Client: The target is secreted Ly-6/uPAR domain-containing protein 2 from Vulpes.

Target sequence: MRLLLGLLLAAALSLEPARALSCHQCKGFGGCLHPSTCPWGSNYCVSIATRVPFSVIDMPLVTKSCYSGCPDIATLGLGPHVSIVCCQFSLCNTD

Starting antibody Fv: VH: QVQLVQSGSELKKPGASVKVSCKASEYKITDLPTNWVKQAPGQGFEWMGWINTVIGKPTYAQGFTGRFVFSLDTSVSTAYLQISSLKAEDTATYYCANDGRYGLAYWGQGTTVTVSS VL: DVVMTQTPPSLPVNPGEPASISCRSSQSLLDSNGNTLLHWYLQKPGQSPQLLIYKASNRFSGVPDRFSGSGSGTDFTLKISWVEAEDVGVYFCSQEFDQPETFGGGTKLEIK

Co-folded model of the target and the binder:
Amino acid sequence: MRLLLGLLLAAALSLEPARALSCHQCKGFGGCLHPSTCPWGSNYCVSIATRVPFSVIDMPLVTKSCYSGCPDIATLGLGPHVSIVCCQFSLCNTD
Amino acid sequence: QVQLVQSGSELKKPGASVKVSCKASEYKITDLPTNWVKQAPGQGFEWMGWINTVIGKPTYAQGFTGRFVFSLDTSVSTAYLQISSLKAEDTATYYCANDGRYGLAYWGQGTTVTVSS
Amino acid sequence: DVVMTQTPPSLPVNPGEPASISCRSSQSLLDSNGNTLLHWYLQKPGQSPQLLIYKASNRFSGVPDRFSGSGSGTDFTLKISWVEAEDVGVYFCSQEFDQPETFGGGTKLEIK
């Protein structure tokens, strides 16, 4: 009884609480960086690059967010001017 | 050229719901992020948040995380703001605005929601 | 939240005179790419806002060159070198540096 309780207490003291994923959440031409804690249940950091219409800007508009799962261009029916990059560790959605 | 056309103004009772539409007429709604902005009578602007119009993911400012829902229907190139359980303090003009390269470059004409007994 | 403090709240001006509007942010609006994420809008009576100046000093398409913006860091100024009757309305600064995006309280430009 006491040995088992001691082992459970030692295990509890050595465990860190599960941490919420952190991602960059922002938008900007050519990229952006803004660290933020994600809502619970997010498991991807996502970066999406899109061409801006009515502009001579030669840089894509980049949007970054937390997401559950990685969005798929083909499933969403998006055009060829959209790219999506996903990753699964905190703040990985860099420029 | 006119980019965003919003639905008409509405008079509502407390506790009702309203759904404001914002249609992109010369480009697809998916081309630019859509922001929602509140302007209470005689007051300045309060940014409510935005929707990622590529994947349909909303982000809400803290004061707008409950009764407010942003959504899209890409088949008709339209973004929506839905407000449920309307309160008197929701009386305002609501704007949709798409990002330009920098700043909110393209604004709808505004939709005035009036909540009164 | 980034607080945007705008002065004056009301600015009566004779036509042809210069006008100056001040905006101050509670933190620097300079991003890591060297962009100052401060914008100016005009809301004419009965209209939706229109973008005038982006990134502190760049005129948006179609904005007359009598409008100019300056400043960096936390202190910003919108200048109208020559006020015309069509310039009447409420001017707002805003920041896009941090979420939530925030606006100044506005400056009502009036013709005397």

Consultant: Every structure, gain, loss and neutral effect discussed here is a computational estimate, not a measurement.

Client: Numbering each chain sequentially, and marking only binder residues HC or LC, what about HC N52I? This CDR-H2 asparagine hydrogen-bonds to T63.

Consultant: The swap is computed to be unfavorable, with no reliable binding pose. Isoleucine cannot make that hydrogen bond, which may be why.

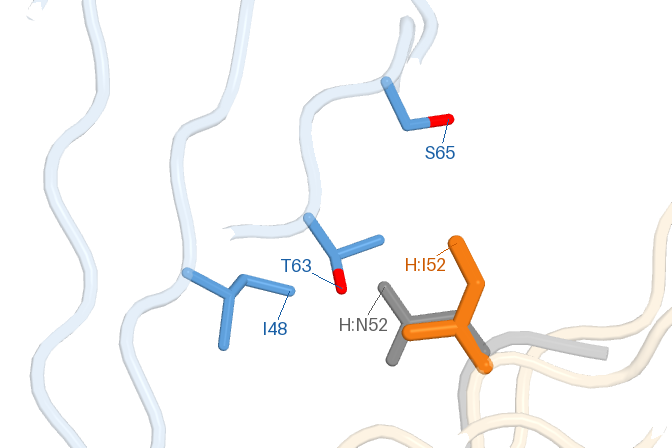
HC N52I near I48, T63 and S65, with the old side chain gray, the new one orange and target residues blue. The close-ups each come from a single predicted structure, whose polar contacts are dashed; only those that persist from model to model count as bonds in the text.

Client: And HC R101D in CDR-H3, where arginine lies against F29 and I57?

Consultant: It is computed to be neutral and is not kept. Aspartate touches S55, V56 and I57, hydrogen-bonding to S55 and the V56 and I57 backbone, perhaps just offsetting the lost F29 packing.

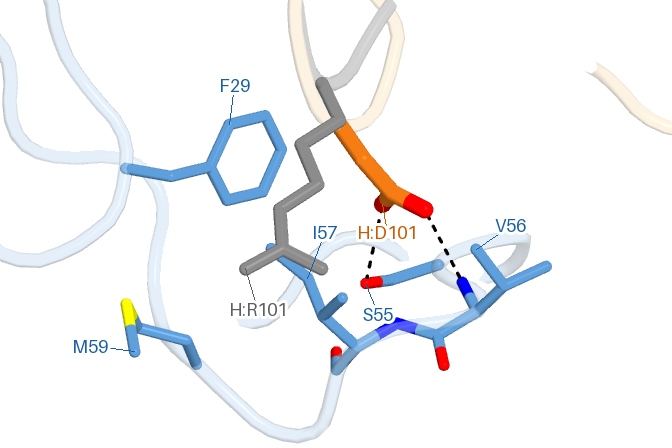
HC R101D with F29, S55, V56, I57 and M59.

Client: HC I55F with HC G100F? The isoleucine nestles against I48, Y67 and P71; the glycine grazes F29.

Consultant: The pair is computed to be strongly unfavorable, leaving the pose uncertain. Either ring might crowd the interface.

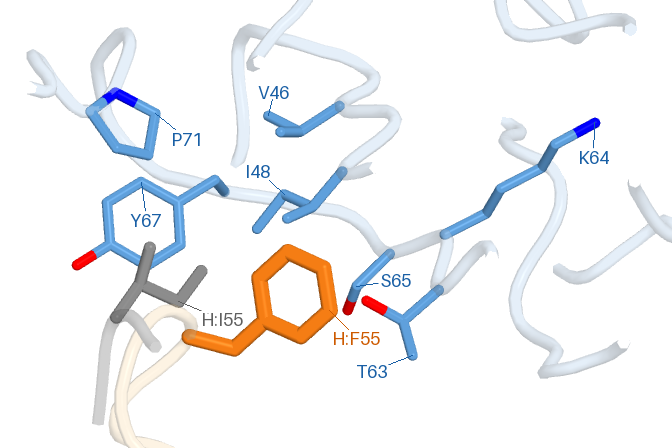
HC I55F with nearby I48, Y67 and P71.

Client: In CDR-H1, HC D31 touches P53 and HC L32 touches V52. What of HC D31M plus HC L32W?

Consultant: That is computed to be very unfavorable, and no dependable pose emerges. Tryptophan may be too bulky, but neither swap is isolated.

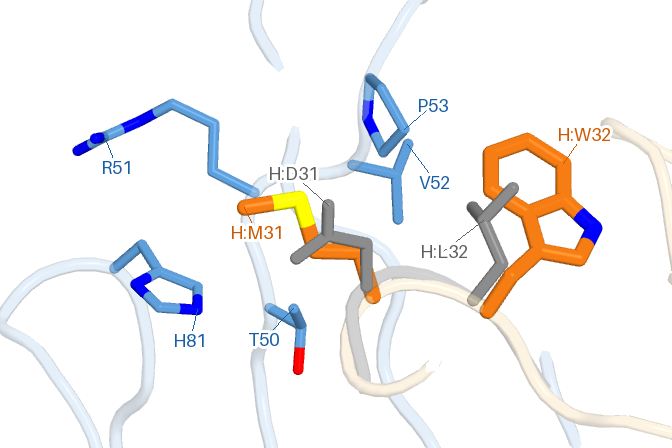
HC D31M and HC L32W beside V52, P53 and H81.

Client: HC D99 forms a salt bridge with K27. How does HC D99R fare?

Consultant: It is computed to be sharply unfavorable, with no convincing placement. A positive charge probably repels that lysine.

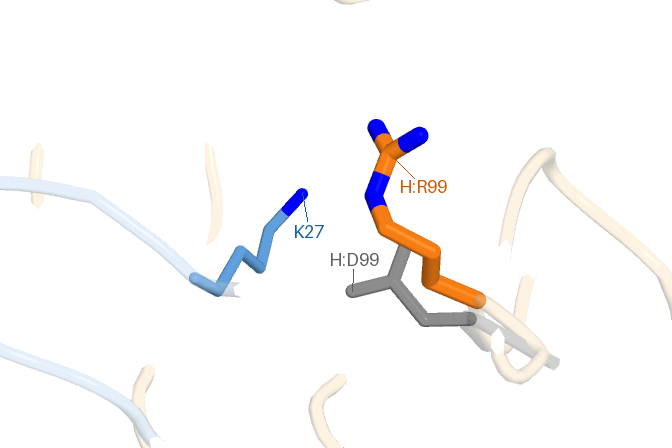
HC D99R and K27, with the variant overlaid on the earlier pose.

Client: HC W50D, replacing the CDR-H2 ring that rests on K27 and T63?

Consultant: The effect is computed to be heavily unfavorable, and the pose is unresolved. An acid near lysine apparently cannot replace broad aromatic packing.

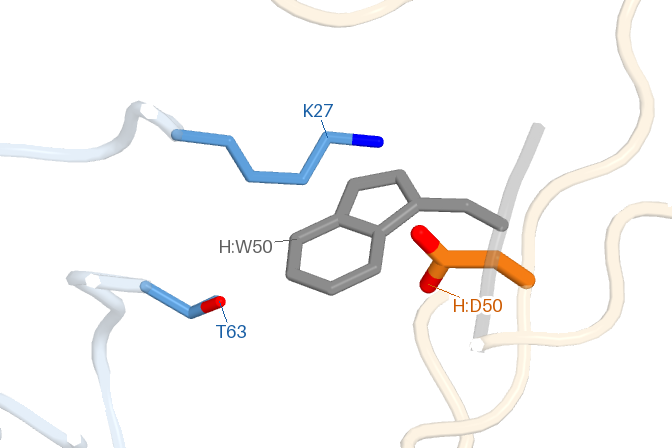
HC W50D with K27 and T63.

Client: HC P33D with HC I55L? The proline meets K27 and L61, the isoleucine I48, Y67 and P71.

Consultant: Together they are computed to be unfavorable. Without a trustworthy pose, this variant cannot show which is responsible.

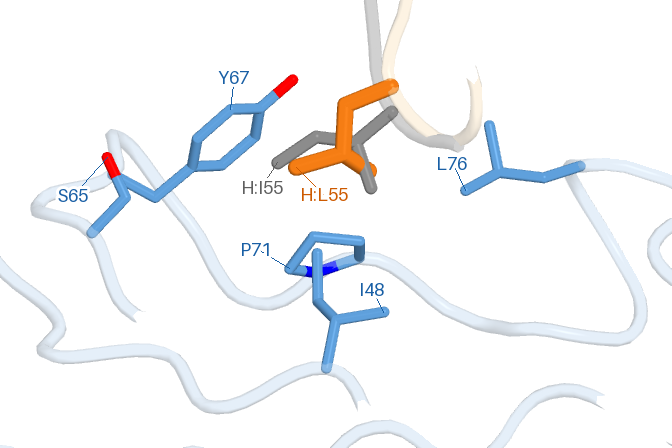
HC I55L among I48, Y67 and P71.

Client: Then HC I55L alone, at that same patch?

Consultant: It too is computed to be unfavorable, again without a clear pose. Leucine is similarly hydrophobic but branches differently, so shape likely matters.

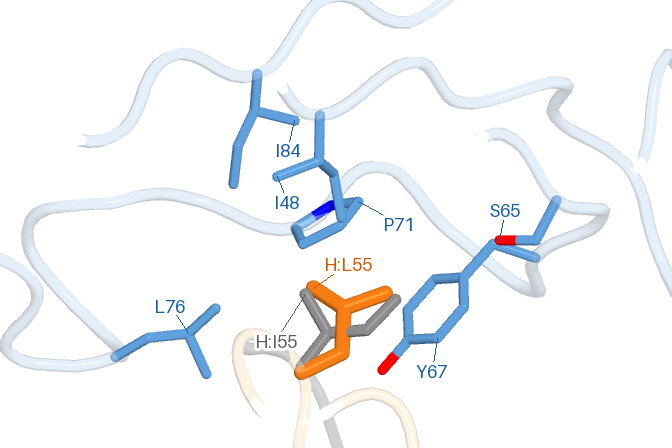
HC I55L near I48, Y67, P71 and L76.

Client: HC K57F? This CDR-H2 lysine touches C66 and Y67 and hydrogen-bonds to the C66 backbone.

Consultant: This is computed to be strongly favorable and becomes the best design so far. Phenylalanine covers P39, S65, C66 and Y67, likely burying enough surface to outweigh the lost bond. HC W50 also reaches C26, while HC N52 hydrogen-bonds to S65 and HC T59 to Q25.

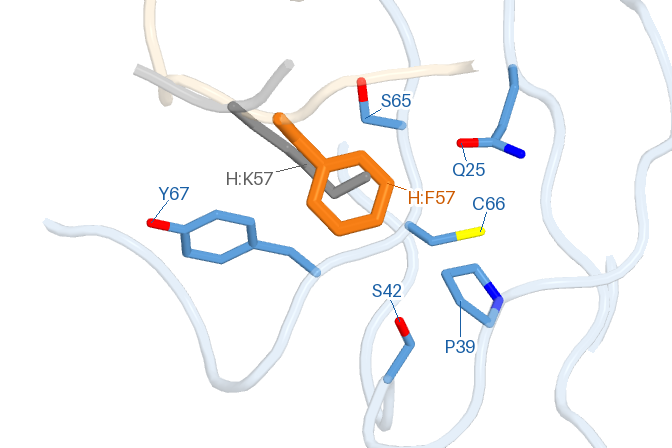
HC K57F with P39, S65, C66 and Y67.

Client: What about HC I55L on this background? The isoleucine keeps its patch, and its backbone hydrogen-bonds to Y67.

Consultant: Here it is computed to be strongly unfavorable, with no credible pose. The neighboring phenylalanine does not seem to relax the shape requirement.

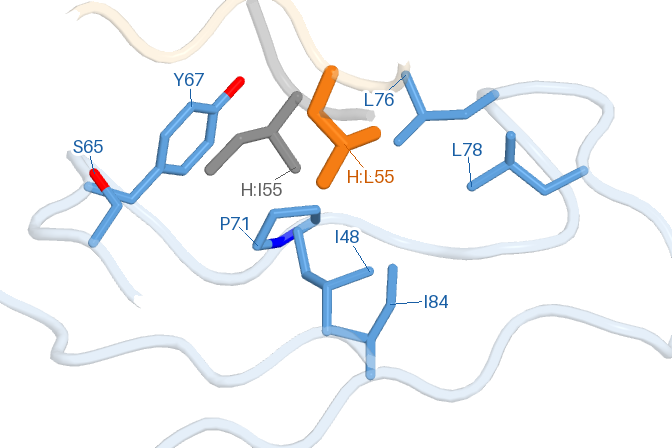
HC I55L surrounded by I48, Y67, P71 and L78.

Client: HC T30L with LC D98A? The threonine has no consistent target partner, and the CDR-L3 aspartate only brushes H34.

Consultant: They are computed to be very unfavorable. Alanine contacts H34 and leucine finds no partner. Despite gains elsewhere, HC V2 and HC Y27 leave F54, and HC N35 loses its hydrogen bond to K27. Those losses may explain the drop.

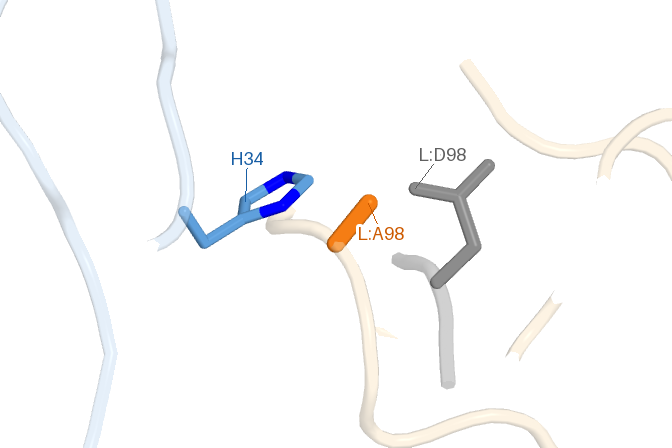
LC D98A beside H34.

Client: HC P33F with HC F57K? The proline touches K27, L61 and T63; the phenylalanine covers P39, S65, C66 and Y67.

Consultant: The combination is computed to be severely unfavorable and lacks a reliable pose. It undoes the earlier gain, so the cost of HC P33F itself is unclear.

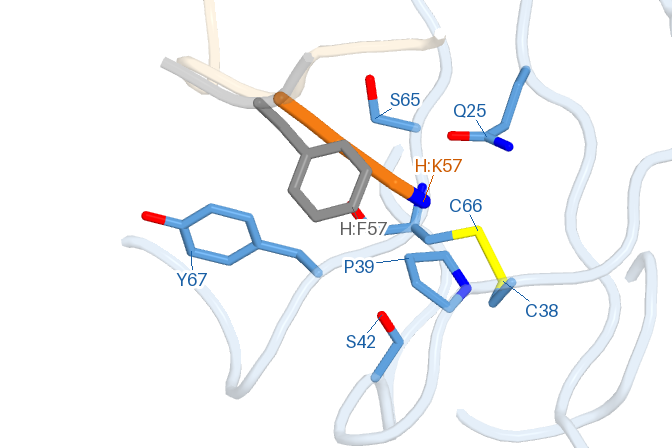
HC F57K near P39, S65, C66 and Y67, with the variant overlaid on the earlier pose.

Client: HC P33I, at that same proline, with HC R101G? The arginine now lies against I57 and M59.

Consultant: This variant is computed to be strongly unfavorable. Isoleucine keeps proline's partners, but glycine merely skims F29, and HC W50 loses C26 and K27. Either swap could unsettle the loops.

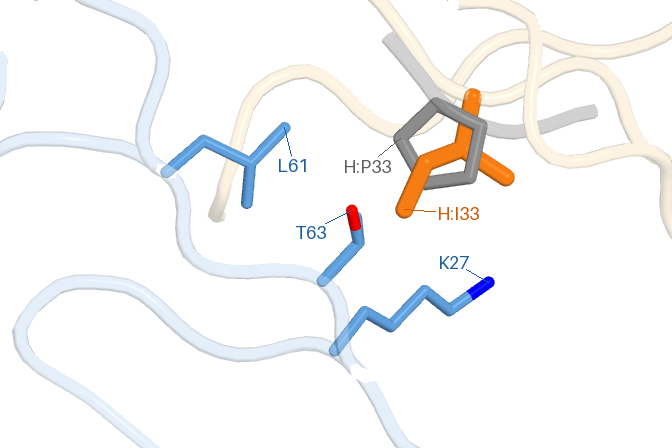
HC P33I with K27, L61 and T63.

Client: HC D99N with HC R101D, replacing the salt bridge partner of K27 and the arginine on I57 and M59?

Consultant: The pair is computed to be favorable, giving a new best design so far. Asparagine stays against K27 without the salt bridge. Aspartate touches I57 and hydrogen-bonds to S55 and the V56 backbone. HC T30 gains L78, HC L32 gains V52 and HC Y102 gains I57. The loops may seat better, but HC R101D was neutral only on an earlier background, so neither swap earns sole credit.

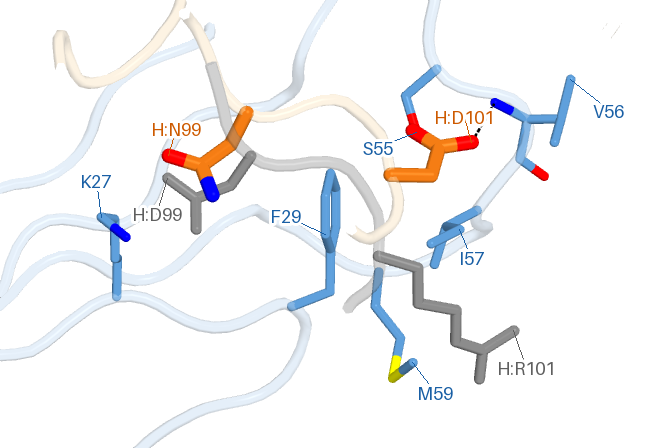
HC D99N and HC R101D with K27, S55, V56 and I57.

Client: HC V54N with HC Y106R? The valine leans on I48; the tyrosine just reaches F54.

Consultant: These are computed to be highly unfavorable. Asparagine only skirts I48, T50, L76 and L78, arginine holds no contact, and HC L32 loses F54. Polar replacements probably suit these largely hydrophobic surroundings poorly.

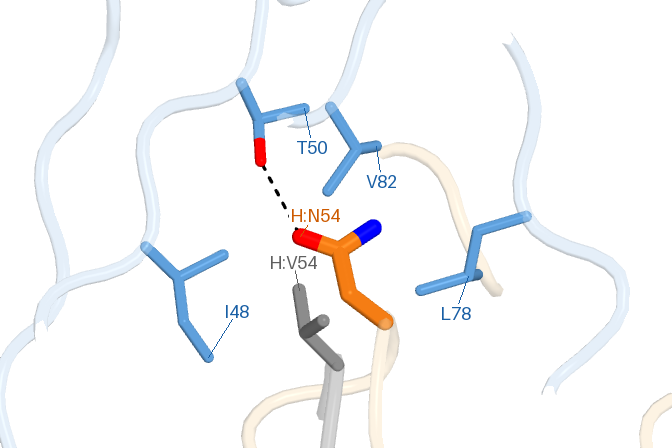
HC V54N near I48, T50, L78 and V82.

Client: HC W50L, where the ring spans C26, K27 and T63?

Consultant: It is computed to be strongly unfavorable. Leucine makes no lasting contact and the binder shifts, with CDR-H3 meeting F29 and HC L32 trading V52 and F54 for P53. As with aspartate, the large ring seems to be missed.

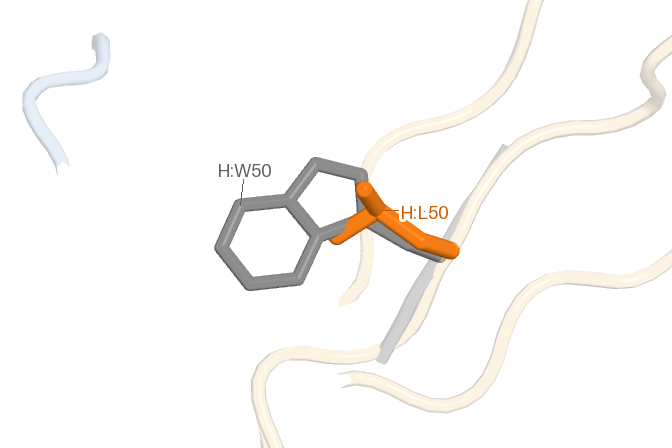
HC W50L, with the old binder overlaid on the new pose.

Client: HC P33A with HC T59S? Proline touches K27 and L61, and threonine hydrogen-bonds to Q25.

Consultant: Both together are computed to be very unfavorable. Alanine loses touch, serine hardly reaches Q25 and S65, and the HC I55 backbone bond to Y67 disappears. Trimming these side chains may loosen both loops.

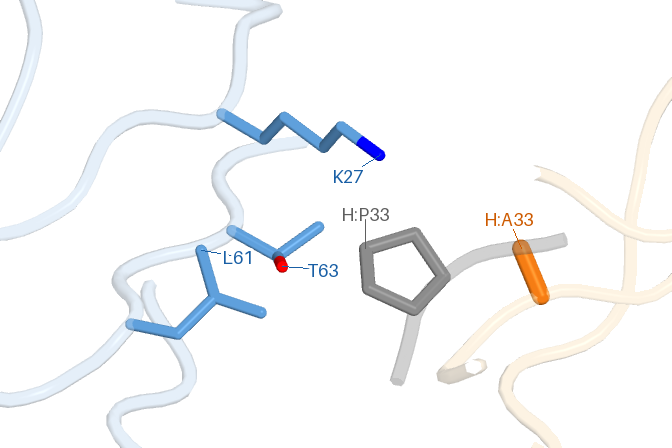
HC P33A with K27, L61 and T63.

Client: HC T34I, at a CDR-H1 position with no regular target contact?

Consultant: It is computed to be favorable and is kept. Isoleucine does not engage the target either, so contacts do not explain the gain; it might support the loop from within.

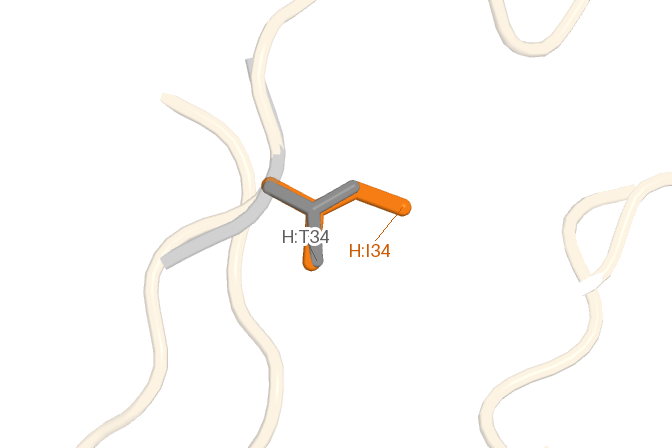
Close-up of HC T34I, with no target residue near enough to draw.

Client: Which design is best overall?

Consultant: The one carrying HC T34I, HC K57F, HC D99N and HC R101D. It is computed to be far more favorable than the start, with a confidently modelled interface.

Final sequence: VH: QVQLVQSGSELKKPGASVKVSCKASEYKITDLPINWVKQAPGQGFEWMGWINTVIGFPTYAQGFTGRFVFSLDTSVSTAYLQISSLKAEDTATYYCANNGDYGLAYWGQGTTVTVSS VL: DVVMTQTPPSLPVNPGEPASISCRSSQSLLDSNGNTLLHWYLQKPGQSPQLLIYKASNRFSGVPDRFSGSGSGTDFTLKISWVEAEDVGVYFCSQEFDQPETFGGGTKLEIK

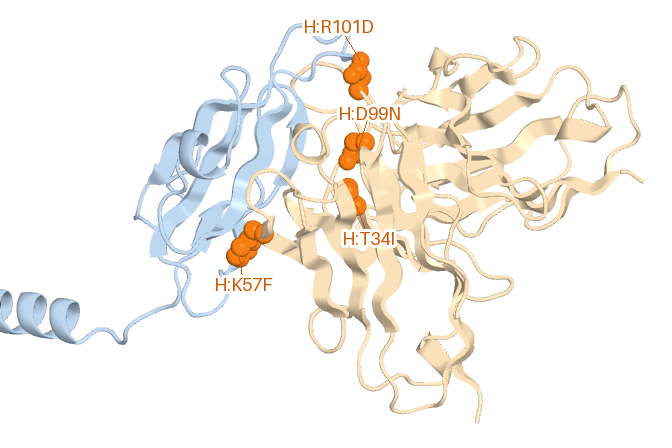
The final complex, with the target pale blue, the binder pale orange and changed side chains as orange spheres.

Client: What does this target want from a binder?

Consultant: The predictions favor a largely hydrophobic CDR-H2: the HC W50 ring over C26, K27 and T63, branched HC I55 against I48, Y67 and P71, and aromatic HC F57 across P39 and S65 to Y67. Polar HC N52 adds hydrogen bonds to T63 and S65.

Around K27 they favor acceptors and acids, namely HC N35, HC N99 and LC E101, with HC D101 bonding to the S55 loop nearby. Isoleucine is preferred at HC 34. HC L32, HC P33, HC V54 and HC T59 look worth keeping, though they change only in paired swaps.

They disfavor a positive charge facing K27, shrinking HC W50, removing the polar group of HC N52, and even leucine in place of HC I55.